The target was a nuclear transport factor 2 family protein from Lactobacillaceae. Its site consisted of strands, a neighbouring helix and nearby loops, and the binder was a nanobody.

Target sequence: MSLEELENKQAISEVISKFSALELDVDKQSELFTPDTHIEIFMDGNKVLEANGRQEMKEKFGTLTAEKSYHMNGQQVITLESAEKAIDLHYCKATLIAKDKEGNTTITTNYIRYTDTLVKQEGKWLISNRHQEFVITDTRPFNA

Starting nanobody: EVQLVESGGGLVQAGGSLRLSCVASGIEFGDGPNAWYRQPPGNERDWVATIFDHIENYADSVKGRFTVSRDNAKNTLYLQMNSLEPEDTATYYCWDNEGKIWGQGTLVTVSS

In silico complex, binder last:
């Protein structure tokens, strides 16, 4: 593996980590995507949402609220298809604390698998396509 | 027994409207995702619309014409379909994510 390949994989890993570290700041998260990005969300193998471009991403994901959130990234496999195109497969355990309709506090743990296509534009790796699968979702009462 | 039962399908002329209903029994709709899908004759099942908490999301082909809603007191999911086109001809299916369950479908035929 060349130094250039190592540098590209590290840069891609940093984009993915930054996305999760931004938690629910969708405005800043959108800057990690190409302007014409395409995002699809799946639950139990069924598409439940899609967004085309940064504006739709911000509109559709910016309404998601939680009192607290914690995103922990896991396994990551990066395949460089070229010097300027890559596929990133990674997992994330996303925990959200929120209130239900009755005002009770809940904790939701999402086990998410991402398949991201990234492209290098002007020296920066950006997500151009995202397939986001909610593999397991567990919601429980939370009394902290 | 847990089931979802769709109704309200039928034959309608292009430009017309229909309202589909999906009544759940043995399970209660909550704030989790509920969605409508459709399967045109001889084609794959396509996503139409999702309601999750208060957020509605639509496939581009139906945006502005279809409206999804959920009445938890009646345990019913709705799809209001306006300005129907022949391309909307399909069997429409209701889905509940929490129960991992599908309805059996209701046929909508849009004639020109």
């Amino acid at each position: 593996m060349s130094l250039e390949e190592l540098e590209n994989k590290q840069a891609i890993s940093e984009v993915i980590s930054k996305f999760s570290a931004l938690e629910l700041d969708v405005d800043k998260q959108s800057e990690l995507f190409t302007p014409d990005t395409h995002i699809e969300i799946f639950m139990d193998g069924n598409k439940v949402l899609e967004a085309n471009g940064r504006q739709e991403m911000k509109e559709k994901f910016g309404t998601l609220t939680a009192e607290k959130s914690y995103h922990m990234n896991g396994q990551q496999v990066i395949t460089l298809e070229s010097a300027e195109k890559a596929i990133d497969l990674h997992y994330c355990k996303a925990t959200l604390i929120a209130k239900d309709k009755e005002g009770n506090t809940t904790i939701t743990t999402n086990y998410i698998r991402y398949t991201d296509t990234l492209v290098k534009q002007e020296g920066k790796w950006l997500i151009s396509n995202r397939h986001q699968e909610f593999v397991i979702t567990d919601t429980r009462p939370f009394n902290a | 027994e847990v089931q979802l039962v769709e109704s309200g399908g039928g034959l309608v002329q292009a430009g017309g409207s229909l309202r589909l209903s999906c009544v759940a029994s043995g399970i209660e709709f909550g704030d989790g995702p509920n969605a409508w899908y459709r399967q045109p004759p001889g084609n794959e099942r396509d996503w139409v619309a999702t309601i999750f908490d208060h957020i509605e999301n639509y496939a581009d082909s139906v945006k502005g014409r279809f409206t999804v809603s959920r009445d938890n007191a009646k345990n019913t999911l709705y799809l209001q379909m306006n300005s129907l086109e022949p391309e909307d001809t399909a069997t429409y299916y209701c889905w509940d994510n929490e129960g991992k369950i599908w309805g059996q479908g209701t046929l909508v035929t849009v004639s020109s």

On the target, the strands presented Met43, Asn46, Lys47, Val48, Leu49 and Glu50, the helix carried Glu56, Lys60 and Thr63, and loops added Asp44, Leu64, Thr65 and Lys101. Nanobody numbering is sequential, without an antibody scheme. All structures and effects were computed, not measured, with each effect judged by comparing predicted interfaces. Each step mutated the reference, meaning the best design so far, initially the starting nanobody.

Step 1, P33F+N57M, gave a large predicted loss. In the reference, Pro33 of CDR1 rested on the target's Met43, and Asn57 of CDR2 lay against the target's Leu49 and Lys60. The variant had no reliable pose, so its contacts were unknown. Either larger side chain may have crowded the interface.

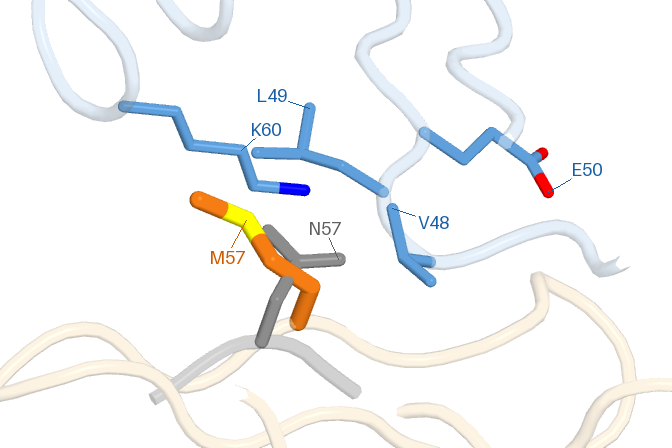
N57M is shown with the old side chain in gray, the new one in orange, and target Val48, Leu49, Glu50 and Lys60 in blue. Only one of the repeated predictions is pictured each time, with dashes for its possible hydrogen bonds; the text goes by what most predictions agree on, which may be fewer bonds.

In step 2, T50I+N57Q+N97T, computed binding went down sharply. The binder's Thr50 had touched target Val48 and hydrogen-bonded to its backbone, while Asn97 of CDR3 had met target Met43. Isoleucine keeps threonine's branching but lacks its hydroxyl, a plausible cost, though the variant could not be placed with confidence and the other mutations may have contributed.

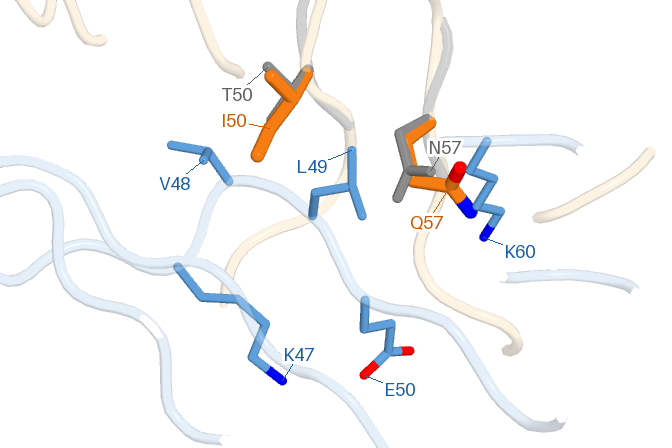
N57Q and T50I are overlaid on the earlier design's pose, near target Val48, Leu49 and Lys60.

Step 3, D31Q+K100Q, made a far poorer predicted binder. Asp31 of CDR1 had formed a salt bridge with target Lys101, and Lys100 of CDR3 had leaned on target Asp44. Glutamine removed a complementary charge at each place, which might explain why no dependable pose emerged.

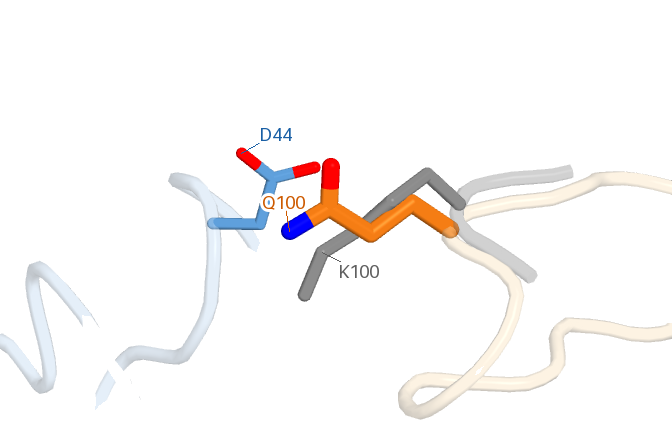
K100Q is shown beside target Asp44.

Step 4, N97I+K100L, was predicted to diminish binding greatly. These CDR3 positions had contacted target Met43 and Asp44, respectively, and their new placement was uncertain. Isoleucine might seem a natural partner for methionine, but its branch needs room, and leucine offers nothing polar to a carboxylate.

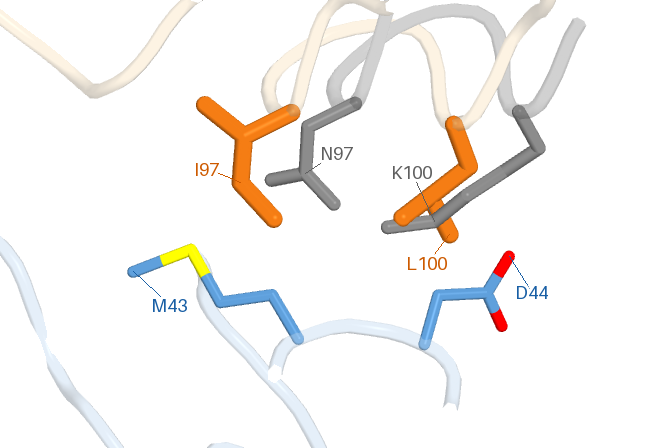
N97I and K100L appear with target Met43 and Asp44.

With N57W+N97H in step 5 came another large predicted loss. Rings replaced the compact asparagines that had met target Leu49 and Lys60 from CDR2 and target Met43 from CDR3. Excess bulk was a reasonable suspicion, but there was no trustworthy pose to confirm it.

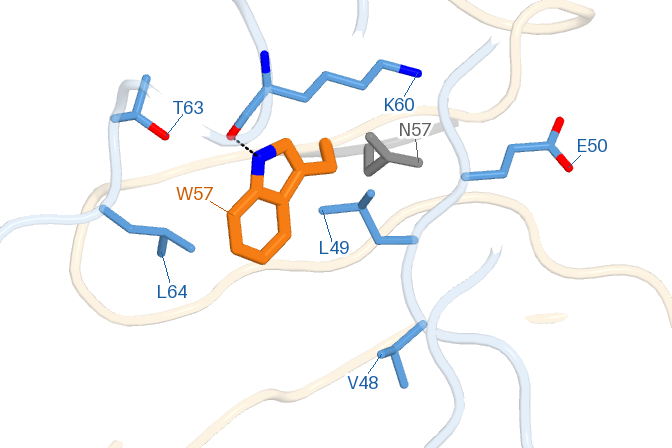
N57W is shown among target residues including Leu49, Lys60, Thr63 and Leu64.

Step 6, I55L+K100R, sent computed binding far down. Ile55 of CDR2 had only grazed target Thr63, and the binder's Lys100 had touched target Asp44. Both mutations preserved chemical character, yet the complex was no longer confidently modelled. The old contacts did not explain so large an effect.

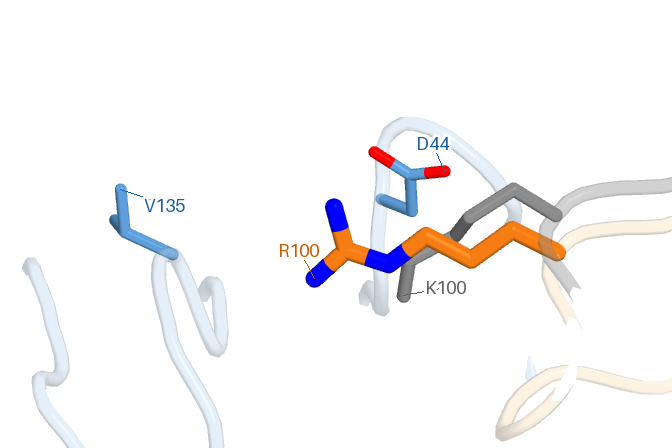
K100R appears with target Asp44 and Val135.

Step 7, N57T+W95I, produced a much poorer predicted binder. Trp95 of CDR3 had spanned target Met43, Asn46 and Val48, a surface that isoleucine probably could not cover. Threonine also put a branch where Asn57 had met target Leu49 and Lys60. The pose was uncertain, and the two effects could not be separated.

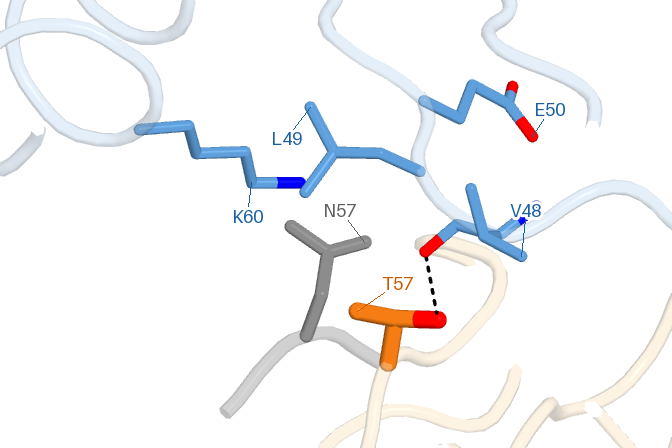
N57T is shown with target Val48, Leu49, Glu50 and Lys60.

In step 8, T50I+I55R was predicted to diminish binding severely. The binder again lost the hydroxyl that bonded to the backbone of target Val48. Arginine at position 55, formerly in light contact with target Thr63, may also have brought positive charge too near target Lys60, although no reliable pose showed this.

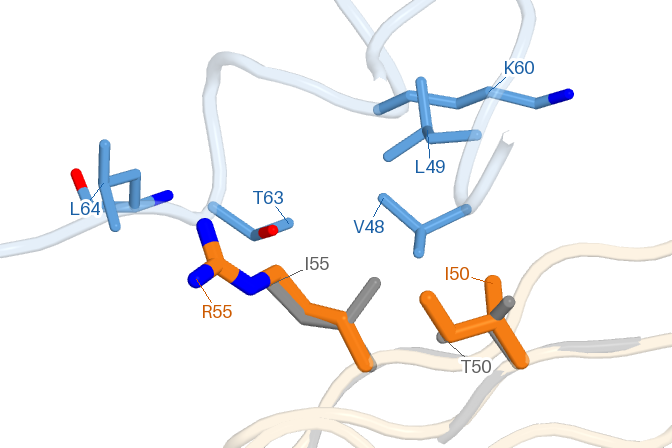
I55R and T50I are overlaid on the earlier design's pose, with target Val48, Leu49, Lys60, Thr63 and Leu64.

Step 9, T50W+N57H, brought a large predicted loss. Two small polar residues that had sat against the target's Val48 and Leu49 became aromatic, and the binder found no convincing placement. This stretch of strand may have lain too close to accept rings.

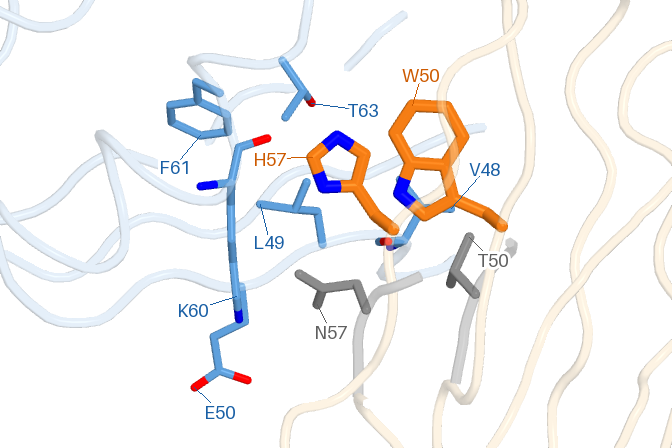
N57H and T50W appear among target residues including Val48, Leu49, Lys60 and Phe61.

After P33L+T50L in step 10, computed binding went down steeply. The original residues had contacted target Met43 and Val48, and the leucines' contacts could not be established. Nonpolar neighbours did not guarantee that a nonpolar replacement would help. Every replacement of the binder's Thr50 had removed its hydroxyl and added bulk, though always alongside other mutations.

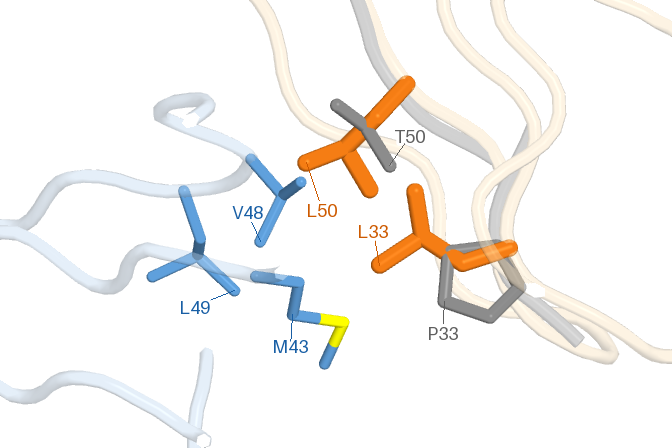
P33L and T50L are overlaid on the earlier design's pose, beside target Met43, Val48 and Leu49.

Step 11, P33V+F52V, gave a predicted gain and became the reference. The binder's Val33 kept proline's contact with target Met43, while position 52 in CDR2 had no consistent target contact before or after. Valine may have fitted where the larger leucine and phenylalanine did not, or trimming Phe52 may have let CDR2 settle. The contacts alone did not account for the gain.

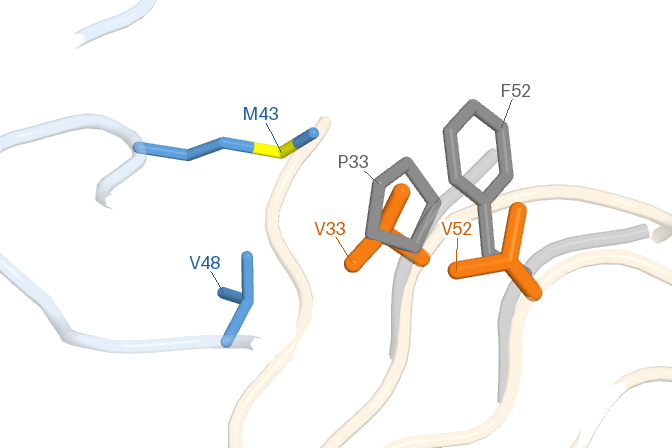
P33V and F52V are shown with target Met43 and Val48.

Step 12, I55L+N57D, was predicted to boost binding, and both mutations were carried forward. The binder's Asp57 stayed against target Leu49 and Lys60, adding a salt bridge to that lysine and a hydrogen bond to the backbone of target Glu50. Aspartate is nearly the shape of asparagine, so it probably supplied a useful charge without demanding space. Where Ile55 had brushed target Thr63, Leu55 nestled against target Leu49 and Lys60, and the binder's Val33 now reached target Val48 too. I55L had also been part of the loss in step 6, a reminder that a pair's outcome cannot be assigned to each member.

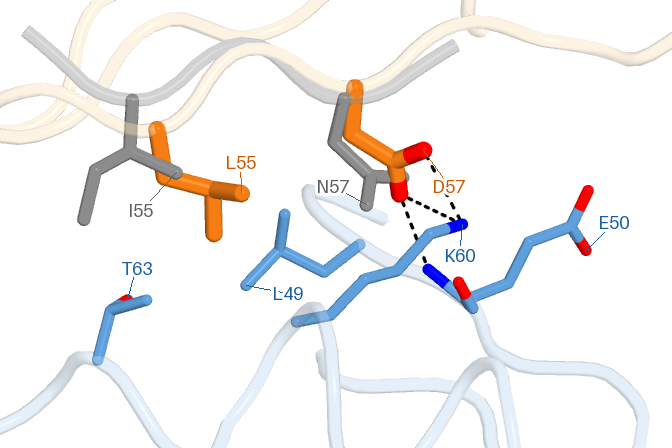
N57D and I55L appear with target Leu49, Glu50, Lys60 and Thr63.

In step 13, D53K+H54K+N97G made a better predicted binder, which became the reference. In CDR2, Asp53 had lacked a lasting contact, whereas Lys53 hydrogen-bonded to the backbone of target Thr65. Position 54 remained without a steady partner, and the binder's Leu55 gained contact with target Leu64. In CDR3, Gly97 only skimmed target Met43, on which asparagine had rested. Lysine's reach or glycine's flexibility could have helped, but no variant isolated either.

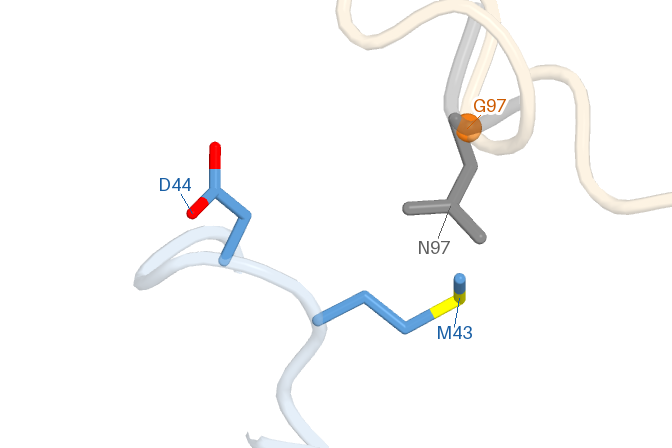
N97G is shown near target Met43 and Asp44.

Step 14, D57Y+G97L, resulted in a predicted loss. The binder's Tyr57 still touched target Leu49 but gave up the Lys60 salt bridge and the Glu50 backbone bond. Leu97 restored packing against target Met43, yet the binder's Val33, Lys53 and Leu55 lost their contacts with target Val48, Thr65 and Leu49, respectively. These scattered changes suggested that added bulk had shifted the binder, whose Asp60 also came near the like-charged target Glu56.

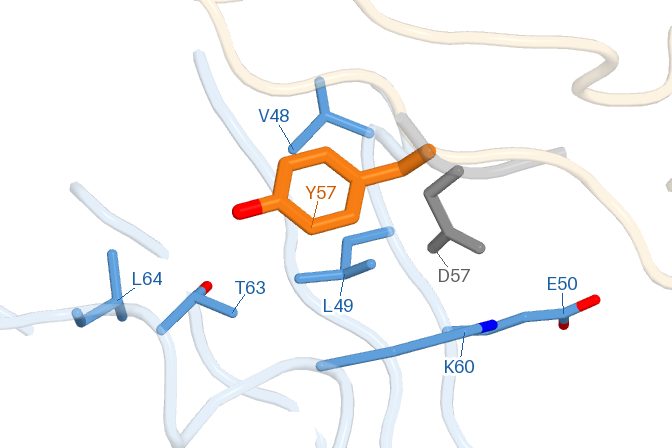
D57Y appears among target residues including Leu49, Glu50, Lys60 and Leu64.

Step 15, F29L+G99N, left computed binding essentially unchanged, and the reference was kept. Neither position 29 in CDR1 nor position 99 in CDR3 engaged the target consistently, before or after. A salt bridge appeared between the binder's Lys100 and target Asp44, but brought no evident benefit.

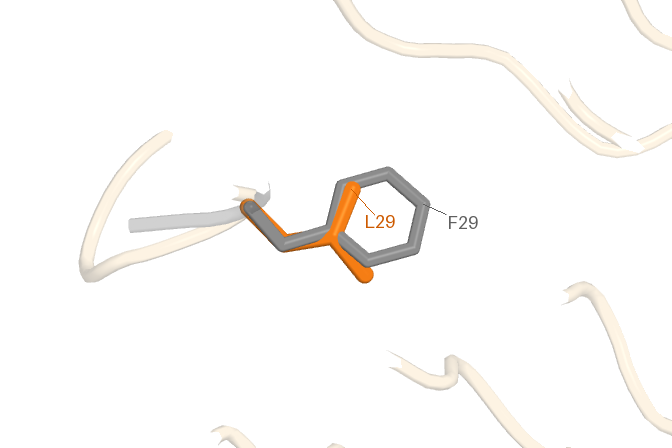
F29L is shown with no target residue close enough to be drawn.

Step 16, D31E+D57H, was predicted to diminish binding greatly. The binder's Glu31 touched target Lys101, as Asp31 did in the reference. His57 remained against target Leu49 and Lys60 but lacked the salt bridge and the Glu50 backbone bond. The binder's Lys53 also let go of target Thr65, and its Leu55 of target Leu49 and Lys60. Together with step 14, this suggested that Asp57 helped hold CDR2 in place.

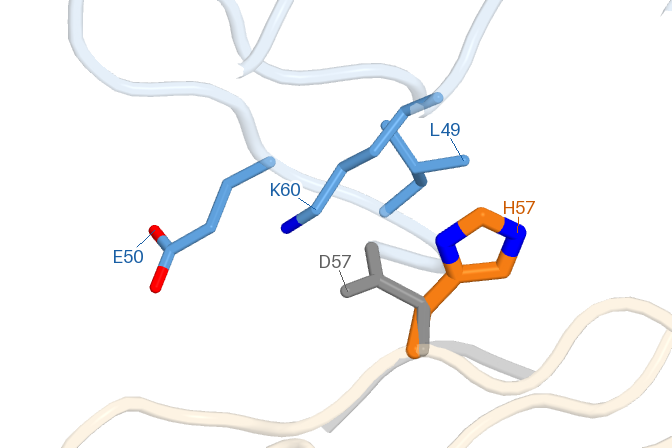
D57H is shown with target Leu49, Glu50 and Lys60.

The best design overall was the reference from step 13, a far better predicted binder than the start, with a confidently modelled interface. It carried P33V+F52V+D53K+H54K+I55L+N57D+N97G.

Final nanobody: EVQLVESGGGLVQAGGSLRLSCVASGIEFGDGVNAWYRQPPGNERDWVATIVKKLEDYADSVKGRFTVSRDNAKNTLYLQMNSLEPEDTATYYCWDGEGKIWGQGTLVTVSS

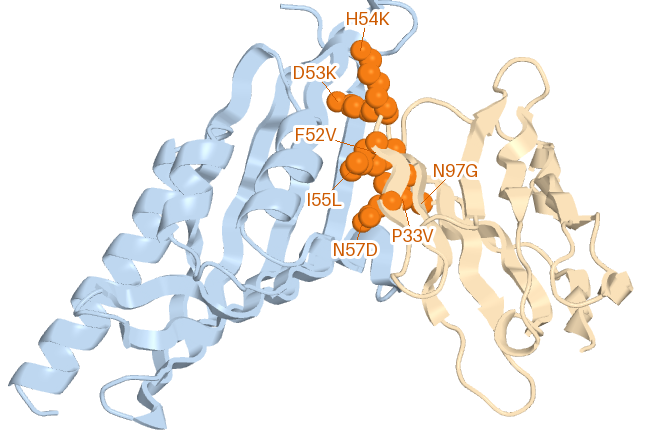
The whole final complex is shown with the target in pale blue, the binder in pale orange, and side chains that differ from the start as orange spheres.

The predictions favored a binder that covered the target's strands with aromatic side chains and hydrogen-bonded to their backbone. Framework Trp47 lay along target Lys47 through Glu50, Trp95 covered target Met43, Asn46 and Val48, and framework Tyr37 and Trp102 also met that asparagine. The binder's Tyr37 and Thr50 bonded to the backbone of target Lys47 and Val48, respectively, and its Lys63 paired with target Glu56. The framework was never mutated, so its role was inferred from contacts alone.

Around this core, the favored binder had a short acidic residue at 57 for target Lys60 and the Glu50 backbone, leucine at 55 against target Leu49, Lys60 and Leu64, and lysine at 53 reaching target Thr65. Near target Met43, it had compact residues, valine at 33 and glycine at 97. The predictions disfavored variants with bulky side chains at 33, 57 or 97, nonpolar replacements for Thr50, a smaller residue at 95, or substitutions of Asp31 or Lys100. Because mutations always came in groups, each preference was tentative, but together they pointed to close fit, matched charge and backbone hydrogen bonds over added hydrophobic bulk.